Editing a minibinder against an aldehyde-activating protein

The target was an aldehyde-activating protein from Pseudomonadota, or possibly one domain of it. All structures and outcomes here were computed from models of the complex, and none was measured.

Target sequence: MPVGELRSFDGGCHCGAIAYTYTTTLPPARWPVRLCQCSFCRGHGMRATSDPSGELQFRFERSEFLRRYRFALRTADFLVCKECGIYVGAVLLSGRGAQATINLNTLRNPPKGLRPGKAVSHDDESGEMRRGRRAQTWTPVVGPV

Starting design: QYRPENAVMTPAQRALLERQLRRLEAGGGGMSRRARRRLRAFVRRQARYFANTPENRRLFARLLEALAQ

Backbone model:
Amino acid sequence: MPVGELRSFDGGCHCGAIAYTYTTTLPPARWPVRLCQCSFCRGHGMRATSDPSGELQFRFERSEFLRRYRFALRTADFLVCKECGIYVGAVLLSGRGAQATINLNTLRNPPKGLRPGKAVSHDDESGEMRRGRRAQTWTPVVGPV
Amino acid sequence: QYRPENAVMTPAQRALLERQLRRLEAGGGGMSRRARRRLRAFVRRQARYFANTPENRRLFARLLEALAQ
């Protein structure tokens, strides 16, 4: 496939209650891979990715199993499946729409060539700084969330 | 449940769409039938998502016309 082609990647929690389709033109070698070091993210062993020019579509096949978890500054909804326990991704709502990041460990068919990942910490950010950074770096969400 | 209302297109989002339009207007650049269908579906979703400004309408109309070729 040519570098920069539009590609879609399906993912979700283990039981299928929370699903998404992630669409990006970034080649896999250029995907950010962020190893968030906060206690929640470390506990899940998650790896975050996003593309501000891409697209996320969420599907909540069993919405009764969706937990929208908020902690610390409570600036984003962390989507956790109550049935299988998998953390899928986080959503920020803003006046300009919704943006999200995904736990790329939840991709059903992850591409080859992903980076090893970079540890990141945002513990010293104010709520406004956190919202600003996420709005600029996270993936636009199209459709219901 | 949140539904976006008249989202503002950022420069990065516009650049992506404009790059795809240039590729299509130059004859598709070797884009497979499957890739064209994916791009068309993406463009239709983006058109419903962004504010219906005259600039956005023109961009999406050109994209959809080129994809119908």
């Amino acid at each position: 496939m040519p570098v920069g082609e539009l590609r879609s990647f399906d993912g979700g929690c283990h039981c299928g209650a929370i699903a998404y389709t992630y669409t990006t033109t970034l080649p896999p070698a250029r995907w950010p891979v962020r190893l968030c070091q906060c206690s929640f993210c470390r506990g899940h062993g998650m790896r975050a990715t996003s593309d501000p020019s891409g697209e996320l579509q969420f599907r909540f096949e069993r919405s009764e199993f969706l937990r929208r978890y908020r902690f610390a500054l409570r600036t984003a909804d962390f989507l956790v499946c109550k049935e299988c326990g998998i953390y899928v991704g986080a959503v920020l709502l803003s006046g300009r729409g919704a943006q999200a990041t995904i736990n790329l460990n939840t991709l059903r068919n992850p591409p080859k060539g992903l980076r090893p990942g970079k540890a990141v910490s945002h513990d010293d950010e104010s709520g406004e700084m956190r919202r600003g950074r996420r709005a600029q770096t996270w993936t636009p969400v199209v459709g219901p969330v | 449940q949140y539904r976006p209302e008249n989202a503002v297109m950022t420069p990065a989002q516009r650049a992506l769409l404009e790059r795809q339009l240039r590729r299509l207007e130059a004859g598709g650049g070797g884009m497979s039938r499957r890739a064209r269908r994916r791009l068309r579906a993406f463009v239709r979703r983006q058109a419903r998502y962004f504010a219906n400004t005259p600039e956005n309408r023109r961009l999406f109309a050109r994209l959809l016309e080129a994809l119908a070729q």

The 69-residue binder had an N-terminal loop and three helices. In the loop, Gln1 lay against target Pro144, and Tyr2 nestled among target Leu93, Gly97, Ala98 and Val145. From helix 1, Leu16 met target Thr25 and Ser53, and Arg23 paired with target Glu5. On helix 2, Phe42 covered target Leu6, Thr23 and Glu55, Arg45 formed a salt bridge with that glutamate, and Tyr49 rested on target Pro140 and Val142. Each variant was compared with the working design, the best one up to that point.

The first variant had tryptophan in place of Gln1 and aspartate in place of Arg45, and its predicted binding was far worse. It could not be placed reliably on the target, so its contacts could not be read. Arg45 had paired with target Glu55 and hydrogen-bonded to target Gln57, making charge reversal a plausible cause, though the tryptophan may have contributed.

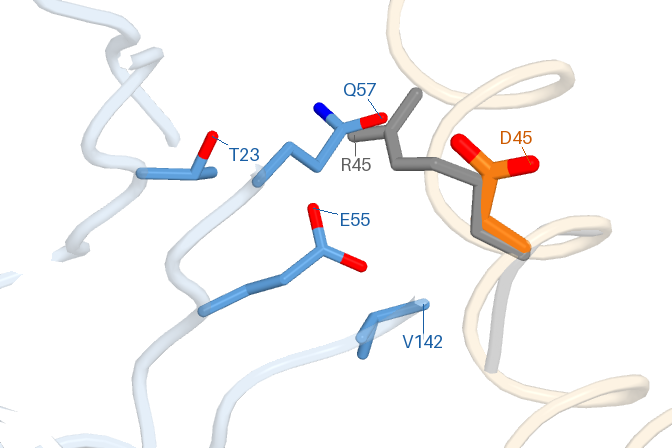
Aspartate in place of Arg45, laid onto the earlier pose near target Thr23, Glu55, Gln57 and Val142, with the old side chain gray, the new one orange and target residues blue. The close-ups each come from a single predicted structure, whose polar contacts are dashed; the text counts only contacts that most of the models share.

Under valine in place of Pro4 and phenylalanine in place of Leu64, predicted affinity moved upward. The proline had only grazed target Val141 and Gly143, whereas the valine settled against target Gly97 and Ala98. Position 64, in helix 3, had no consistent target contact either way. The added packing may have helped, but the effects could not be separated. Both edits entered the working design.

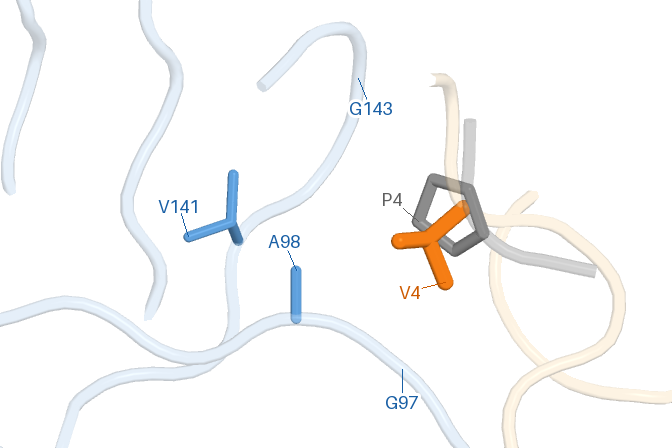
Valine in place of Pro4, with target Gly97, Ala98, Val141 and Gly143.

With tyrosine in place of Phe50, modelled affinity rose sharply. This helix 2 phenylalanine had made no lasting contact, and the tyrosine just reached target Pro140, Val141 and Val142. Elsewhere, binder Val8 gained packing and a backbone hydrogen bond with target Arg96, and Ala12 met target Pro52, while Arg38 lost its bond to the backbone of target Leu6. So light a touch hardly explained the gain, but the added hydroxyl may have favored a better seating of the whole binder. Tyr50 was kept.

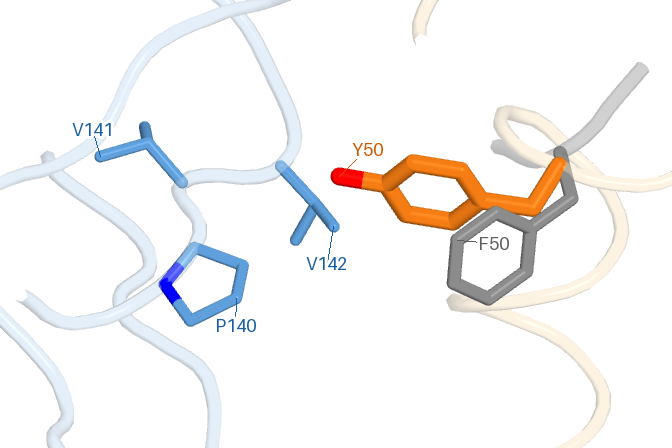
Tyrosine in place of Phe50, with target Pro140, Val141 and Val142.

Next came proline back in place of Val4 and aspartate in place of Asn6, a variant predicted to bind tighter than the working design. Position 4 shifted from target Gly97 to Gly143 and Pro144, and binder Tyr2 gained a hydrogen bond to the backbone of target Gly143. Asp6 only brushed target Gly95. Proline's rigid ring may have steadied the loop, although neither edit was tested alone. Both were carried forward.

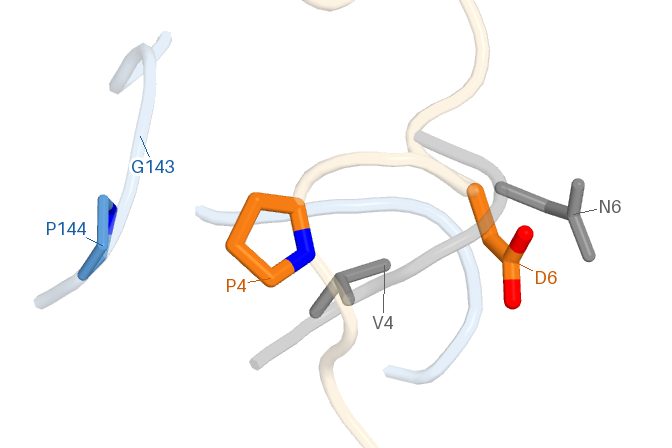
Proline in place of Val4 and aspartate in place of Asn6, with the old binder laid onto the new pose and target Gly143 and Pro144 drawn.

The bottom line on aspartate in place of Arg45, alone this time, was much poorer predicted binding. The salt bridge with target Glu55 gave way to two negative charges close together, and binder Pro4 slipped off target Pro144. Repulsion where there had been attraction was the likely cause.

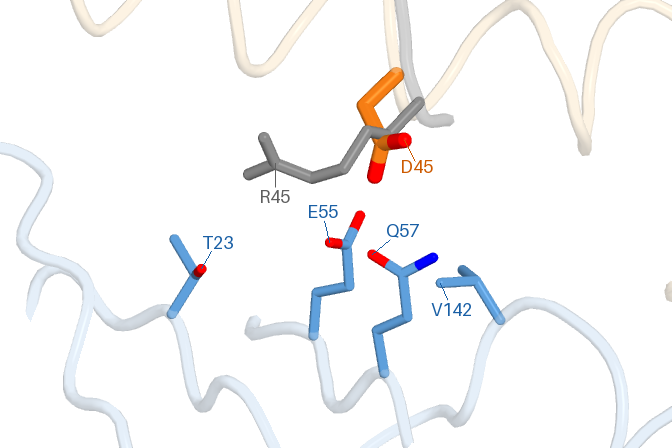
Aspartate in place of Arg45, with target Thr23, Glu55, Gln57 and Val142.

Lysine in place of Tyr2 came out far worse than the working design in predicted binding. The tyrosine had lain among target Leu93, Gly97, Ala98 and Val145 and bonded to the backbone of Gly143. Lysine held none of these, and binder Pro4 lost its packing too. A flexible, charged chain seemed a poor substitute for a ring on this largely nonpolar patch.

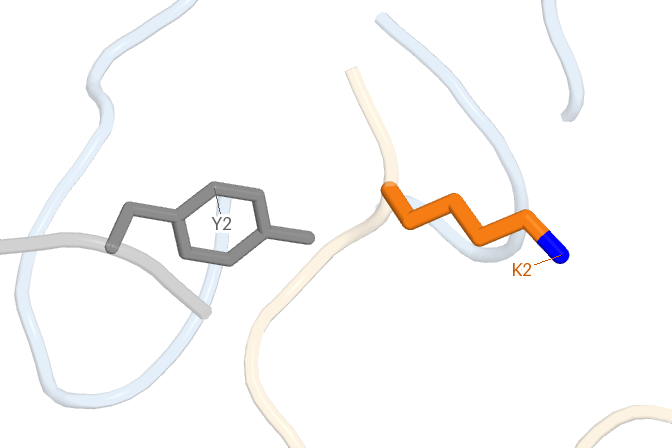
Lysine in place of Tyr2, with the old binder laid onto the new pose and no target residue near enough to draw.

Under phenylalanine in place of both Leu16 and Arg23, computed affinity barely moved. In helix 1, Phe16 added target Thr25 to the existing contact with Ser53, and Phe23 lay on target Val3, where the arginine had by then only skimmed Gly4. Binder Ala12 lost touch with target Ser53. The extra packing brought no evident benefit, and neither edit was kept.

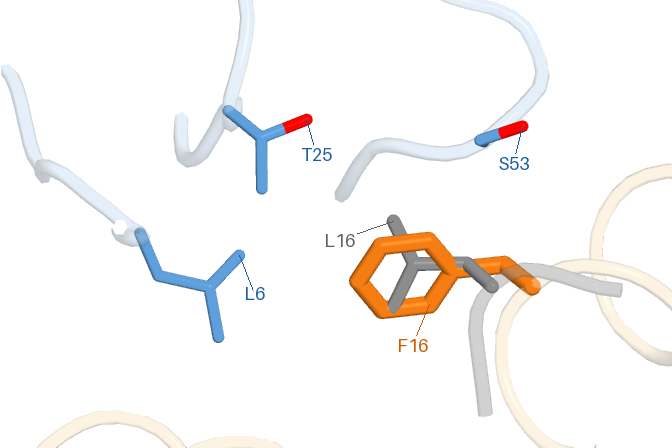
Phenylalanine in place of Leu16, with target Leu6, Thr25 and Ser53.

With isoleucine in place of Tyr2 and leucine in place of Gln46, predicted affinity fell steeply. Ile2 retained only target Gly97, and binder Pro4 again came away from the target. Leu46 pressed on target Glu55, which the glutamine had scarcely reached. New hydrogen bonds from binder Thr10 and Gln13 to the target backbone did not compensate. Nonpolar character alone appeared insufficient at position 2, though a greasy leucine beside a carboxylate could also have hurt.

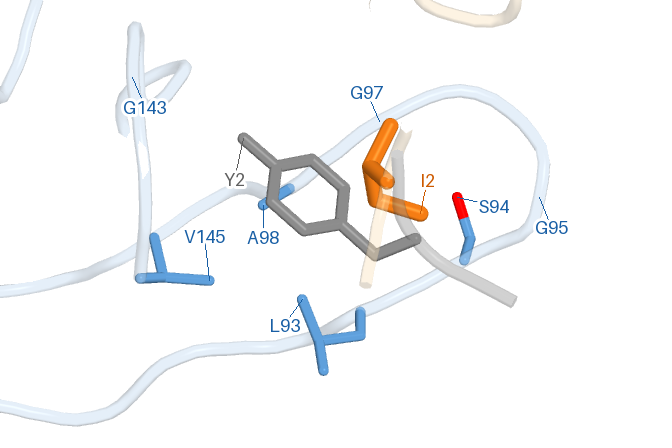
Isoleucine in place of Tyr2, with target Leu93, Ser94, Gly95, Gly97, Ala98, Gly143 and Val145.

The variant with phenylalanine back in place of Tyr50 was predicted to bind far more weakly. In the working design, Tyr50 had come to hydrogen-bond with the backbone of target Val141, whereas phenylalanine made no stable contact. Binder Tyr2 also lost its bond to target Gly143, and Pro4 its packing. Since only a hydroxyl had been removed, that group probably helped hold the target's C-terminal stretch against the binder's loop.

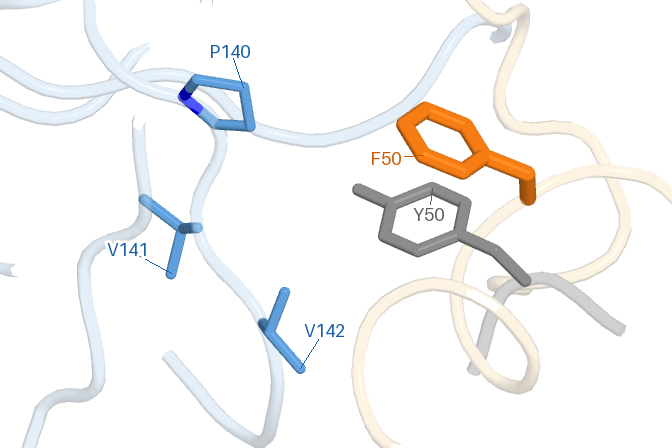
Phenylalanine in place of Tyr50, with target Pro140, Val141 and Val142.

For valine in place of Leu39, the bottom line was essentially unchanged predicted binding. Both helix 2 side chains touched target Leu6, and binder Arg23 regained its salt bridge with target Glu5. The smaller hydrophobe apparently served about as well, and the working design kept its leucine.

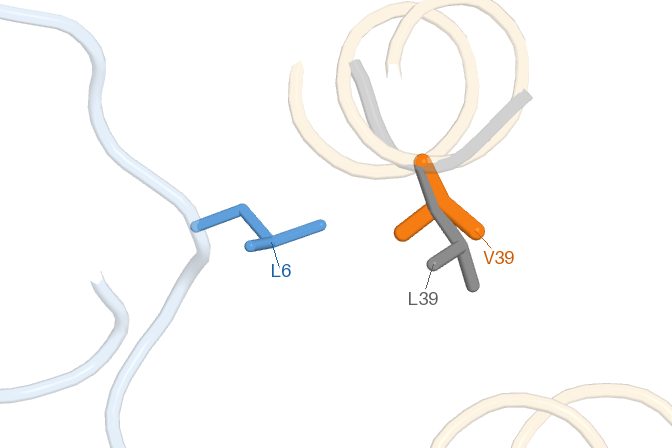
Valine in place of Leu39, with target Leu6.

Valine in place of Leu16 with methionine in place of Arg45 gave worse computed binding than the working design. Val16 still met target Ser53. Met45 lay along target Glu55, Gln57 and Val142 but could form no salt bridge. Broader packing probably failed to replace the charge pair, although valine, which suits helices less well than leucine, may have shared the cost.

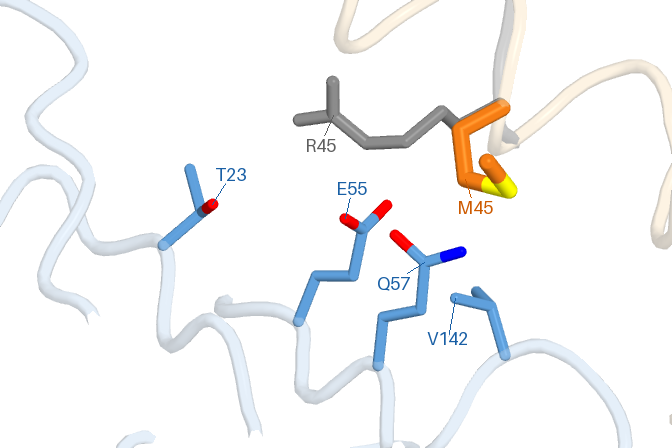
Methionine in place of Arg45, with target Thr23, Glu55, Gln57 and Val142.

Under arginine in place of Gln20 and isoleucine in place of Phe42, predicted affinity moved far downward. Arg20 reached target Val3 and bonded to the backbone of Gly4, where the glutamine had made no regular contact. Ile42 kept target Leu6 and Thr23 but lost Glu55. Losing the broad ring seemed the likelier cause, though it was not isolated.

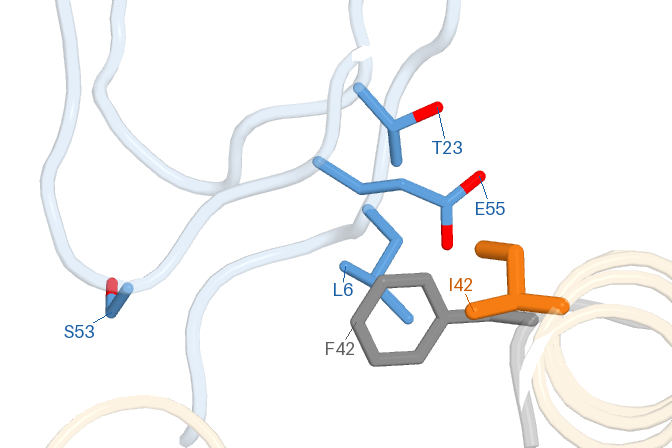
Isoleucine in place of Phe42, with target Leu6, Thr23, Ser53 and Glu55.

With leucine in place of Gln13 and aspartate in place of Tyr49, expected affinity fell heavily, and the model found no trustworthy placement. Gln13 had rested on target Pro140, and Tyr49 on target Val142 and Gly143. A short, charged side chain would suit that nonpolar surface poorly, but there were no new contacts to show which edit mattered.

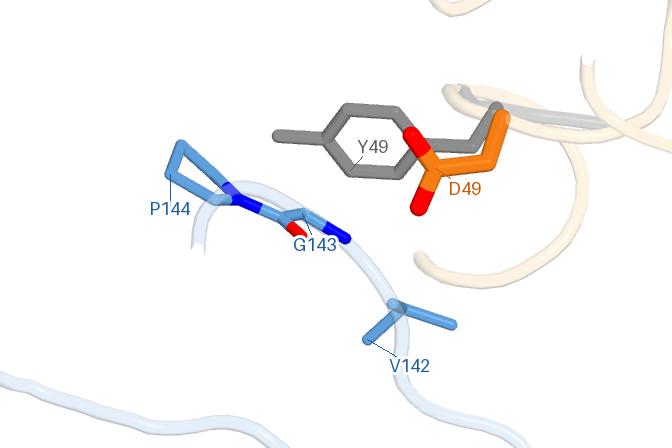
Aspartate in place of Tyr49, laid onto the earlier pose beside target Val142, Gly143 and Pro144.

The variant with tryptophan in place of both Tyr2 and Phe42 was modelled as a much weaker binder. Trp2 kept target Leu93, Gly97 and Ala98 and added Ser94, but lost Val145 and the bond to Gly143. Trp42 touched only target Leu6. Larger rings apparently fitted less well at one or both sites.

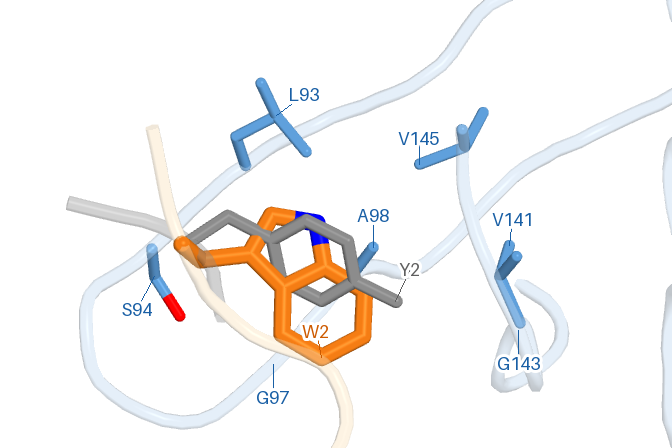
Tryptophan in place of Tyr2, with target Leu93, Ser94, Gly97, Ala98, Val141, Gly143 and Val145.

The bottom line on glutamine in place of Leu16 and threonine in place of Phe42 was far poorer predicted binding. Gln16 hydrogen-bonded to target Thr25 and Ser53, while Thr42 kept only target Leu6. Like isoleucine and tryptophan, threonine failed to span the patch from target Leu6 to Glu55, a plausible common cause, though each came with a second edit.

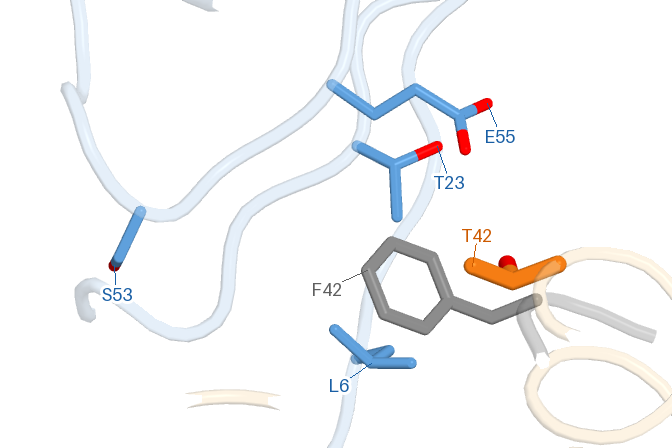
Threonine in place of Phe42, with target Leu6, Thr23, Ser53 and Glu55.

Phenylalanine in place of Val8 was worse than the working design in predicted binding. This loop position kept its packing and backbone hydrogen bond with target Arg96, so the local contacts did not explain the result. Binder Tyr2 lost its bond to target Gly143 and Pro4 left target Pro144, suggesting that the bulkier ring disturbed the loop.

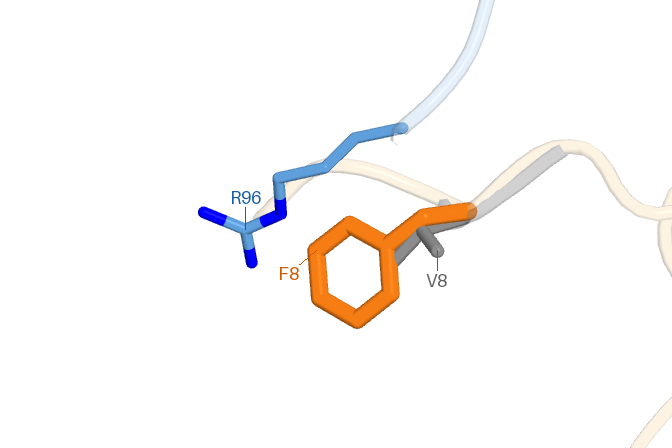
Phenylalanine in place of Val8, with target Arg96.

The best design overall was the fourth variant, with aspartate in place of Asn6, tyrosine in place of Phe50 and phenylalanine in place of Leu64. Its interface was modelled with confidence, and its predicted binding was far better than that of the starting design.

Final design: QYRPEDAVMTPAQRALLERQLRRLEAGGGGMSRRARRRLRAFVRRQARYYANTPENRRLFARLFEALAQ

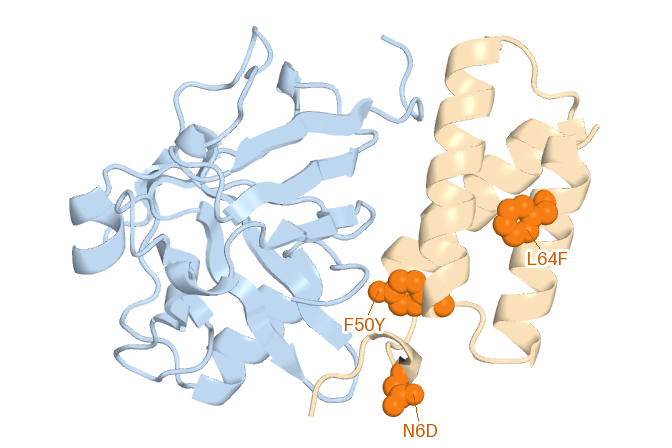
The whole final complex, with the target pale blue, the binder pale orange and the side chains that differ from the start shown as orange spheres.

Against this target, the predictions most clearly favored three binder side chains: tyrosine at 2, covering the target patch around Leu93 and bonding to the Gly143 backbone; arginine at 45, paired with target Glu55; and tyrosine at 50, offering its hydroxyl to the backbone of target Val141. Paired edits also pointed, less firmly, to phenylalanine at 42 across target Leu6, Thr23 and Glu55, and to tyrosine at 49 on target Val142. In the loop, valine at 8 was preferred to a ring, and the loss of Pro4's contact with target Pro144 often accompanied weaker predicted binding. Position 39 tolerated a smaller hydrophobe, and extra aromatic packing from helix 1 added little. The predictions argued against a negative charge facing target Glu55, removing the Tyr50 hydroxyl, and trading the rings at 2 and 42 for smaller, bulkier or more polar side chains.